User: The target is a DUF4265 domain-containing protein, with this sequence: MVFELETDAGGWPPVSSERVWAIGLGNDLYRVDNVPWFVRDLSVGDVVRAKAAGPDLNPVFVEMVERSDHVTIRLICRRQGPLEGDLARSLQPFTALGVYGEGAPQYGMLALDIAPSAPLDAIVATLRRGSEDGSWEYEEGRITQAWIEATAS

The starting design is a 71-residue minibinder: MTEREKRALRELDRVVRFHKELAKRIAEAQGALDGGIRFEKDTRFFYLVAVFFLDEKIRLQRLEIEELKPN

Predicted structure:
Amino acid sequence: MVFELETDAGGWPPVSSERVWAIGLGNDLYRVDNVPWFVRDLSVGDVVRAKAAGPDLNPVFVEMVERSDHVTIRLICRRQGPLEGDLARSLQPFTALGVYGEGAPQYGMLALDIAPSAPLDAIVATLRRGSEDGSWEYEEGRITQAWIEATAS
Amino acid sequence: MTEREKRALRELDRVVRFHKELAKRIAEAQGALDGGIRFEKDTRFFYLVAVFFLDEKIRLQRLEIEELKPN
């Protein structure tokens, strides 16, 4: 399934689309099945409508239909930080908390899929510690009310 | 400055730092071919700031709604 990305007047971001794995549900509905790297406001388990221009073409995102309660977080692992930009070392404290992550080594990026049952307070604390000590920079790709409440402390 | 304003400034700084680092990594991945992707200070900074304030406004509105709910 293909998501088209908006770019600004300066050509940012320099990626015009992202392909995301999805499970077809019928009636042009798809469940997102991997963690997006660039697409904003999308999480694993979201149900979207998408349509293909032809029978052999990947469906293109049309609209959000149903949101999952999963959170999407993205990290850039800094080479000059304590973990030396190592994706596996940077992922380990999140895996220990039950978080699923996917790596894009060409960008030094980790994309995290965080289930609603995960220990959100501990995950937020872990993100903040690594940001403070220079291990990574991070953004919130898609967040939930529970996540917002966890960050408020 | 209020705690709400302090939080918004911290979140803005975090978002800016992430996107600056991401831009460097994309430029490195592509830059051997064209000398890198330049992050234009004025245009891209304003875009990032605008996106951040929209996202942060939504976040703060959600917190305020939750705080006003009974029980």

Where does it sit on the target?

Reply: All structures and outcomes here are computed predictions, not measurements. The binder's first helix lies across the target strands that carry I76 and E137 to E140. Binder F18 and L22 form a nonpolar center, while binder R14, R17, E21 and E28 make salt bridges with target E140, E137, R78 and R79, respectively. This design is the first incumbent, the best so far, on which each mutant is built and against which it is judged.

User: Give me a call on K20Y+E40K: keep, cut, or indifferent?

Reply: Cut; predicted binding worsens sharply. Neither binder K20, in the first helix, nor E40, in the first strand, has a stable target contact beforehand, and the mutant cannot be placed reliably. The contacts leave the loss unexplained.

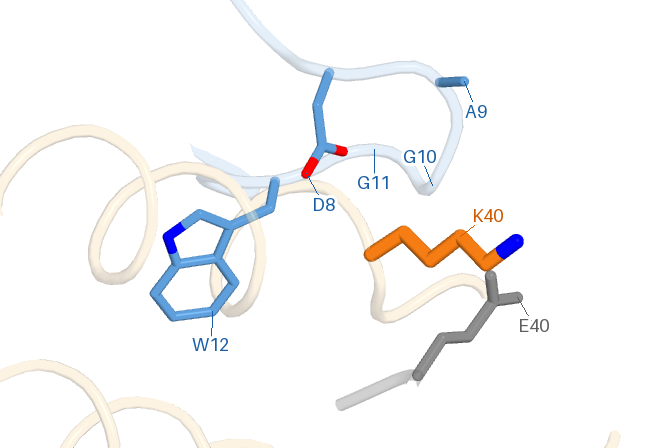
E40K is overlaid on the earlier pose near target D8, G10 and W12, with the old side chain gray, the new one orange and target residues blue. The close-ups each come from a single predicted structure, whose polar contacts are dashed; a bond that most other predictions lack is treated as absent in the text.

User: Does E40K alone render the binder less effective?

Reply: Yes, it is predicted to be less effective. Reversing this charge leaves the binding mode uncertain, though the glutamate has no lasting partner to lose. The drop is smaller than with K20Y included, suggesting that the tyrosine adds its own harm.

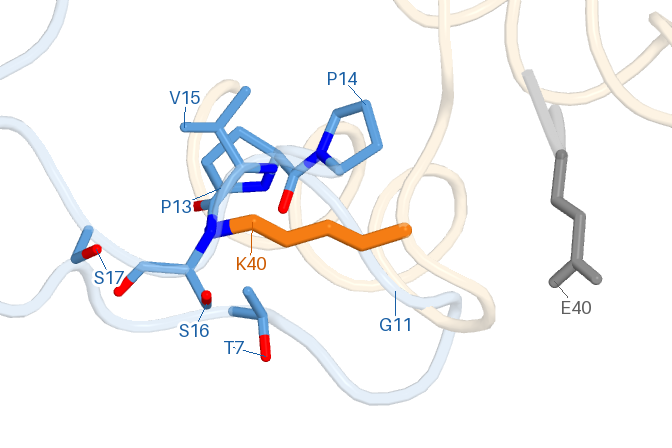
E40K is overlaid on the earlier pose near target T7, G11 and P13 to S17.

User: Does K6E+E40K represent an improvement?

Reply: No, a predicted regression. Binder K6, early in the first helix, makes no consistent target contact either. Adding this opposite charge reversal restores the net charge but yields no trustworthy pose, so the starting design stays.

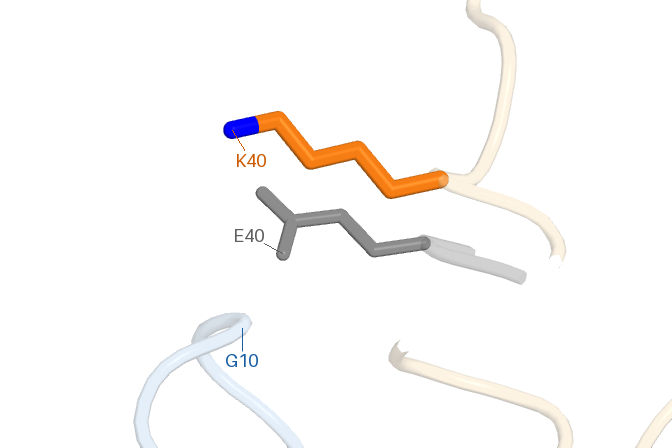
E40K is shown with target G10.

User: With I58G, does the binder become less sticky toward the target?

Reply: No, it is predicted to become far stickier, and it is the new incumbent. Neither isoleucine nor glycine at this loop position holds onto the target, but the pose shifts. Binder K41 gains a salt bridge with target E139 and a hydrogen bond to the E140 backbone. Binder A23 and R44 leave target W12, and R44 settles against target I148. Glycine's flexibility may permit this rearrangement indirectly.

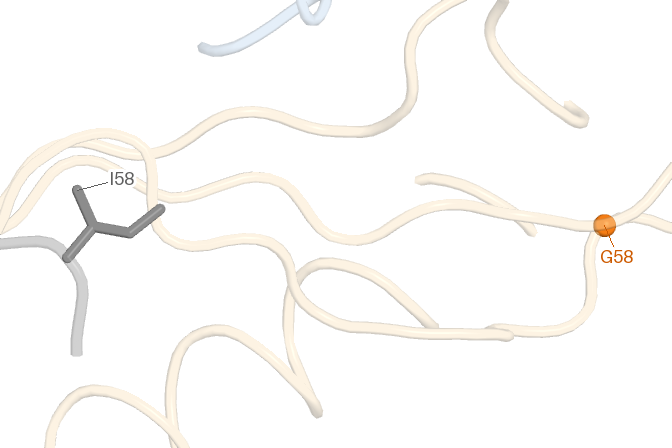
I58G is shown with the old binder overlaid on the new pose and no target residue close enough to draw.

User: Can E11N out-bind the incumbent?

Reply: No, it is expected to fall short. Binder E11, in the first helix, lies near the similarly negative target E140, while asparagine has no regular partner. Removing a repulsion would ordinarily help, so the contacts don't account for this.

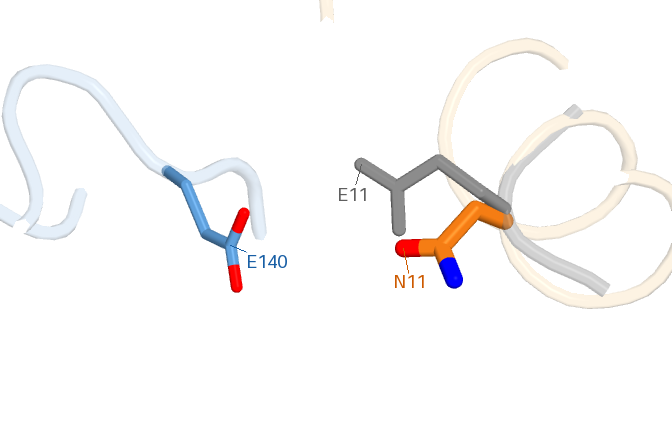
E11N is shown beside target E140.

User: Evaluate how K41N affects this binder compared with the incumbent.

Reply: It is predicted to underperform by a wide margin. Binder K41, on the first strand, reaches target E139 and the E140 backbone; the shorter, neutral asparagine engages neither. The pose moves, and binder R14 loses its salt bridge with target E140. The lysine seems to anchor the binder at this acidic patch.

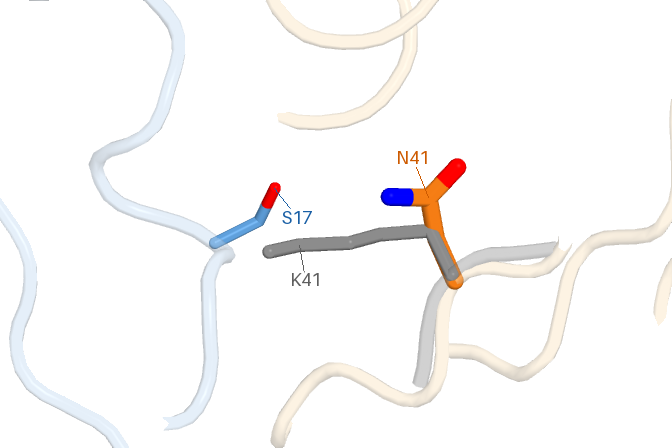
K41N is shown near target S17, with the old binder overlaid on the new pose.

User: What is your call on F18V+E40Q: keep, cut, or indifferent?

Reply: Cut; computed binding is much worse. In the incumbent, binder F18 rests across target R74 to I76 and E137 to E139, and binder E40 makes a backbone hydrogen bond with target R40. The mutant has no dependable placement. Losing the ring is a plausible cause, but this pair cannot separate the two substitutions.

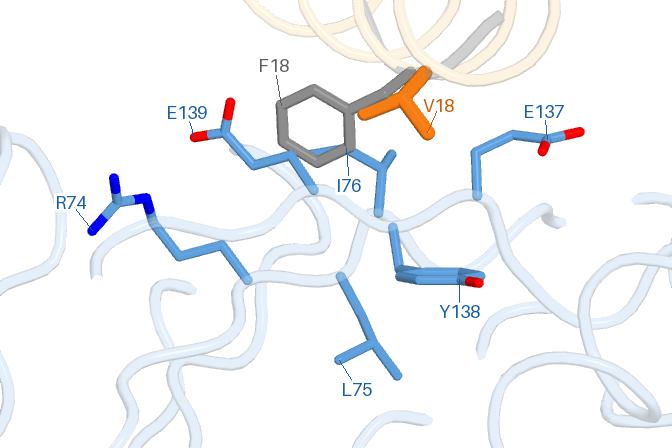
F18V is overlaid on the earlier pose among target R74 to I76 and E137 to E139.

User: Does R25Y+E40K make the binder less effective?

Reply: No, it is predicted to be more effective, and both substitutions join I58G in the incumbent. Binder R25, in the first helix, lies against target R79 and Y107, putting two positive charges close together. Tyrosine removes that repulsion, keeps the packing and the hydrogen bond to the target C77 backbone, and also reaches target I76 and G108.

Binder K40 retains the backbone hydrogen bond with target R40 and adds a salt bridge with target E6. Elsewhere, binder R44 pairs with target E140, while binder K24 nears the like-charged target R78. E40K hurts the starting design but may suit the shifted pose; neither substitution can take sole credit.

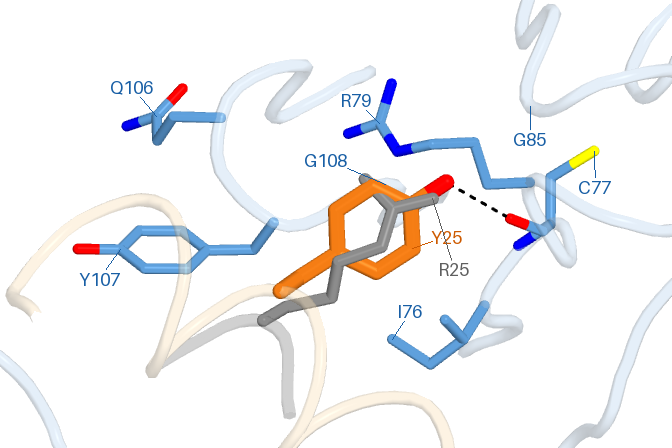
R25Y is shown among target I76, C77, R79, Y107 and G108.

User: Is E11Q+R17G an improvement in binding?

Reply: No, a large predicted regression. Binder Q11 trades repulsion for a hydrogen bond with target E140. However, G17 only grazes target E137, giving up the arginine's salt bridge there and its hydrogen bond to target S131. Binder R44 also lets go of target E140 and I143. Glycine may loosen the first helix as well, though the blame cannot be divided from this pair.

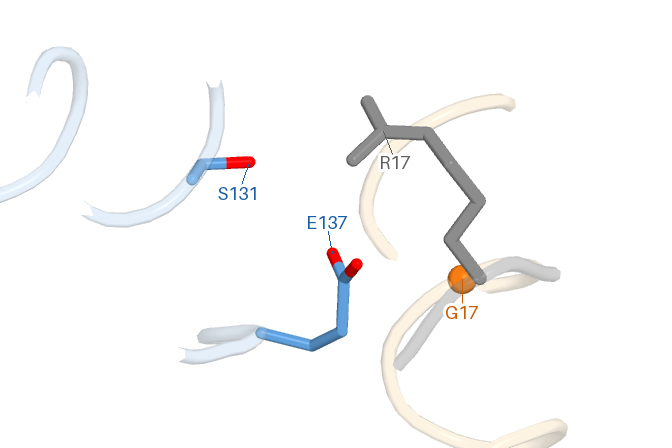
R17G is shown with target S131 and E137.

User: Does Y25K leave the binder less sticky?

Reply: Yes, less sticky in the prediction. Lysine still touches target I76 and Y107, but loses the hydrogen bond to C77 and returns a positive charge to the vicinity of R79. Binder L22 also parts from target M109. This spot appears to prefer a neutral ring to a cation.

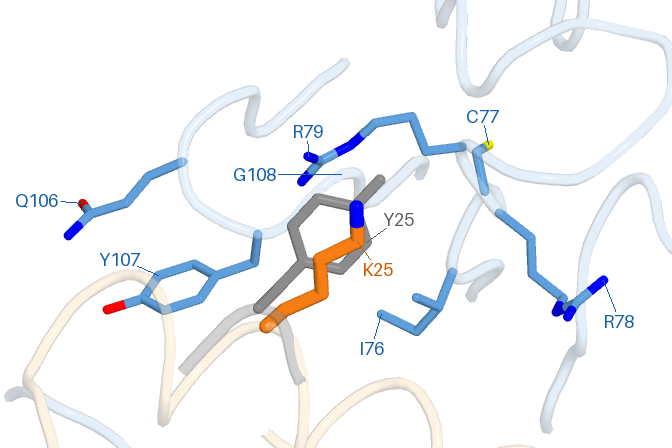
Y25K is shown among target I76, C77, R79 and Y107.

User: Can the H19R mutant out-bind the incumbent?

Reply: No, it is predicted to fall far short. Binder H19, in the first helix, only brushes target E139. Arginine might seem a natural partner for that glutamate, yet no credible pose emerges. Crowding or repulsion from target R40 is possible, but the contacts don't settle it.

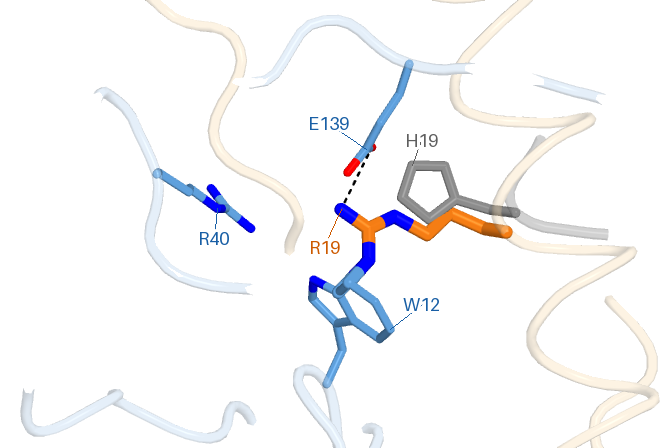
H19R is shown with target W12, R40 and E139.

User: Evaluate F39W against the incumbent.

Reply: It is expected to underperform badly. Binder F39, on the first strand, nestles against target W12, whereas tryptophan hardly reaches it. Binder I37 gains contact with target G11, and binder R38 a backbone hydrogen bond with W12, without making up the difference. The larger ring probably fits this spot poorly.

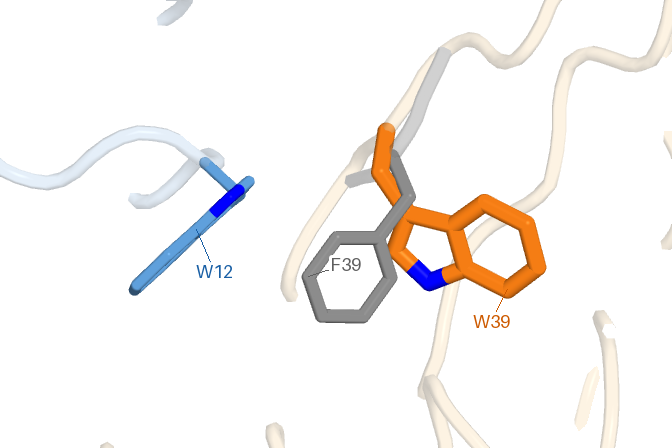
F39W is shown beside target W12.

User: Keep, cut, or indifferent on K40R?

Reply: Indifferent; predicted binding is about flat, so lysine stays. The binder's new arginine keeps the backbone hydrogen bond with target R40 and switches the salt bridge from target E6 to D8. Either cation seems able to find a partner on this acidic loop.

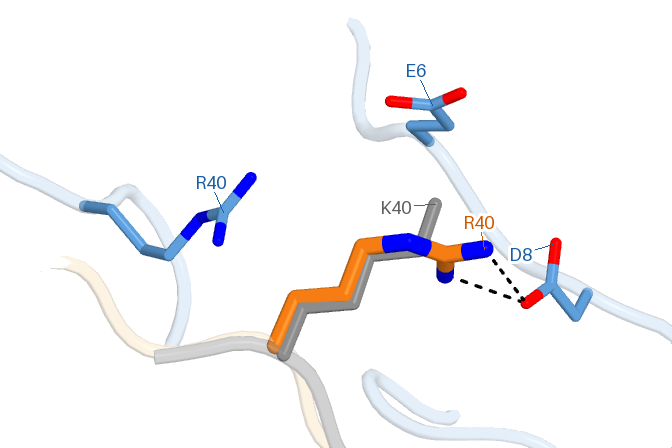
Binder K40R is shown with target E6, D8 and R40.

User: Does D13E+A32S render the binder less effective?

Reply: No; it is modelled as about equally effective, and is not carried forward. Binder positions 13, in the first helix, and 32, in a loop, have no persistent target contact before or after. Binder R38 gains a backbone hydrogen bond with target W12, while binder R17 loses its bond to target S131.

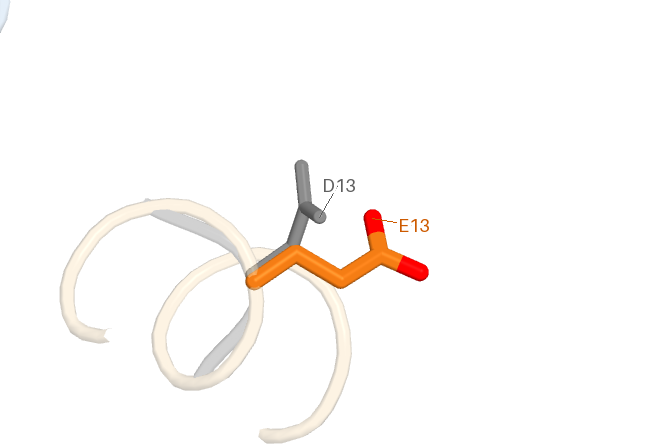
D13E is shown with no target residue near enough to draw.

User: Does Y25V represent an improvement?

Reply: No, a computed regression. Of the tyrosine's partners, valine reaches only target Y107. Binder L22, I26 and K40 also lose their contacts with target M109, Y107 and E6, respectively. Valine is probably too short to span the surface that the ring covers.

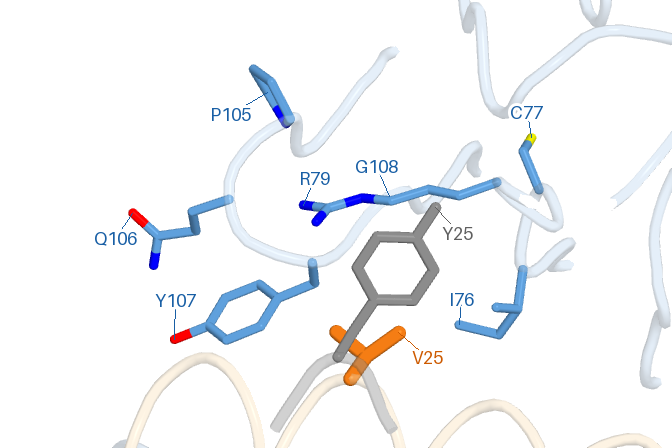
Y25V is shown among target I76, C77, R79, Y107 and G108.

User: With F18Y, does the binder become less sticky?

Reply: Yes, it is predicted to be far less sticky. Tyrosine adds only a hydroxyl, yet the binder can no longer be positioned with confidence. Phenylalanine sits closely against the target strands around I76 and Y138, which may leave no room or partner for a buried polar group.

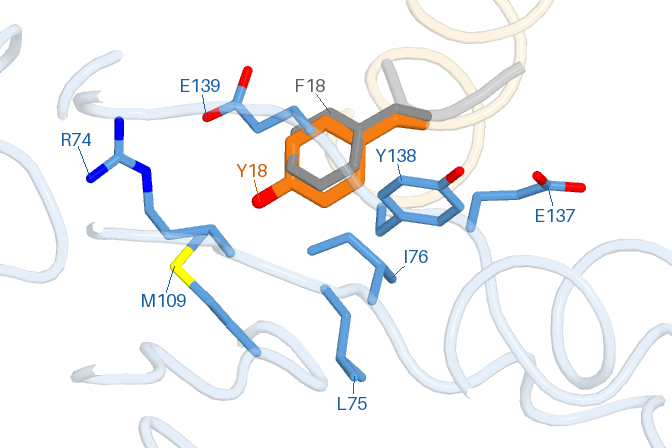
F18Y is overlaid on the earlier pose among target R74 to I76, M109 and E137 to E139.

User: Can A29F out-bind the incumbent?

Reply: No, the prediction is roughly a tie, and alanine stays. Binder A29, late in the first helix, skims target Q106 and Y107; phenylalanine leans on Q106. Extra bulk against a polar residue at the rim apparently adds little.

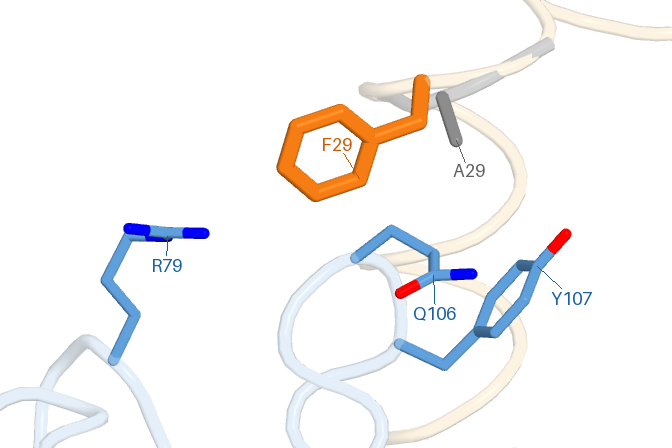
A29F is shown with target R79, Q106 and Y107.

User: Evaluate how R44E compares with the incumbent.

Reply: It is predicted to underperform. Binder R44, in a loop, forms a salt bridge with target E140 and lies along I143 and I148; glutamate keeps only I143. Binder R7 picks up target E140 and T151, but binder R17 loses target S131. A shorter, negative side chain seems ill suited to this acidic neighborhood.

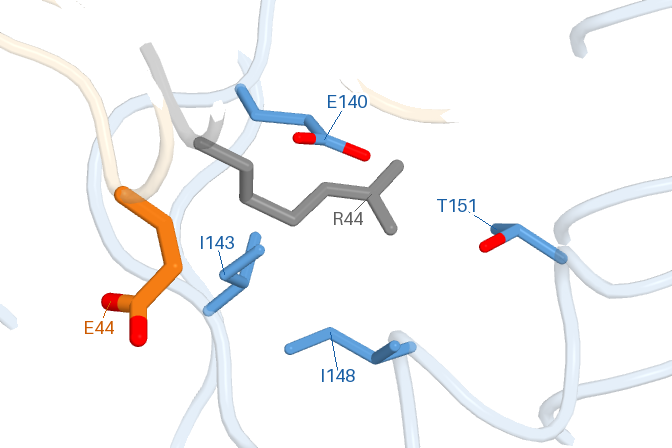
R44E is shown with target E140, I143, I148 and T151.

User: Give me a call on F18V alone: keep, cut, or indifferent?

Reply: Cut; predicted binding worsens greatly, and no reliable pose remains. Valine presumably cannot cover the target strands around I76 and Y138 as phenylalanine does. Here the damage appears without E40Q, so this substitution suffices to cause it.

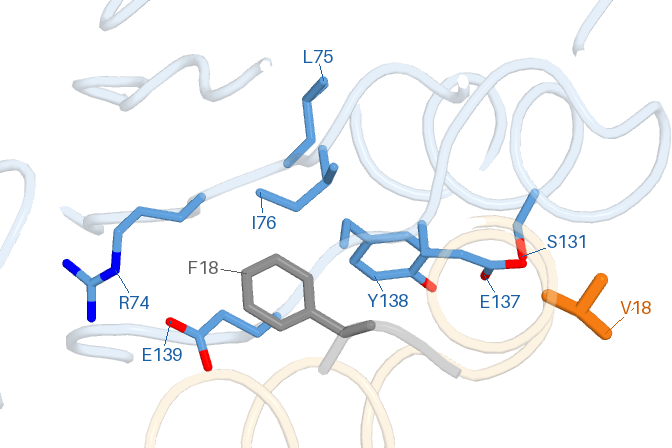
F18V is overlaid on the earlier pose among target R74 to I76, S131 and E137 to E139.

User: Which design comes out best overall?

Reply: The one carrying R25Y+E40K+I58G. It is predicted to bind far better than the start, with a confidently modelled interface.

Its sequence is: MTEREKRALRELDRVVRFHKELAKYIAEAQGALDGGIRFKKDTRFFYLVAVFFLDEKGRLQRLEIEELKPN

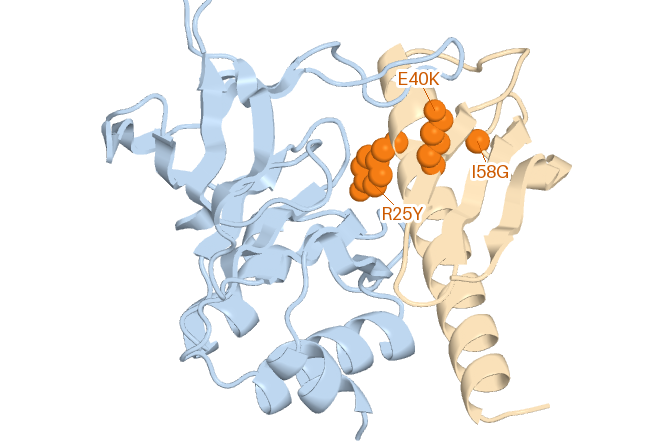
The whole final complex shows the target in pale blue and the binder in pale orange, with orange spheres for the side chains that differ from the start.

User: What does this target want from a binder?

Reply: The predictions favor a helix with phenylalanine at binder position 18, lying across the target strands around I76 and Y138. Nonpolar binder L22, I26 and F39 meet target W12. At binder position 25, tyrosine does better than lysine or valine, probably because it spans target I76 to Y107 and bonds to the C77 backbone without repelling R79.

Around that center, they favor long, positive side chains facing the target's acidic residues: binder R14 and R44 at target E140, R17 at E137, and especially K41 at E139. In the final pose, lysine or arginine serves at binder position 40, while binder E21 and E28 complement target R78 and R79. Glycine at binder position 58 helps greatly, apparently by changing how the binder sits.

The predictions argue against valine or tyrosine at binder position 18, arginine at 19, tryptophan at 39, and removing the positive charge at 41 or reversing it at 44. Charge matching alone is an incomplete guide, since E11N and H19R both look helpful by that rule and both weaken predicted binding.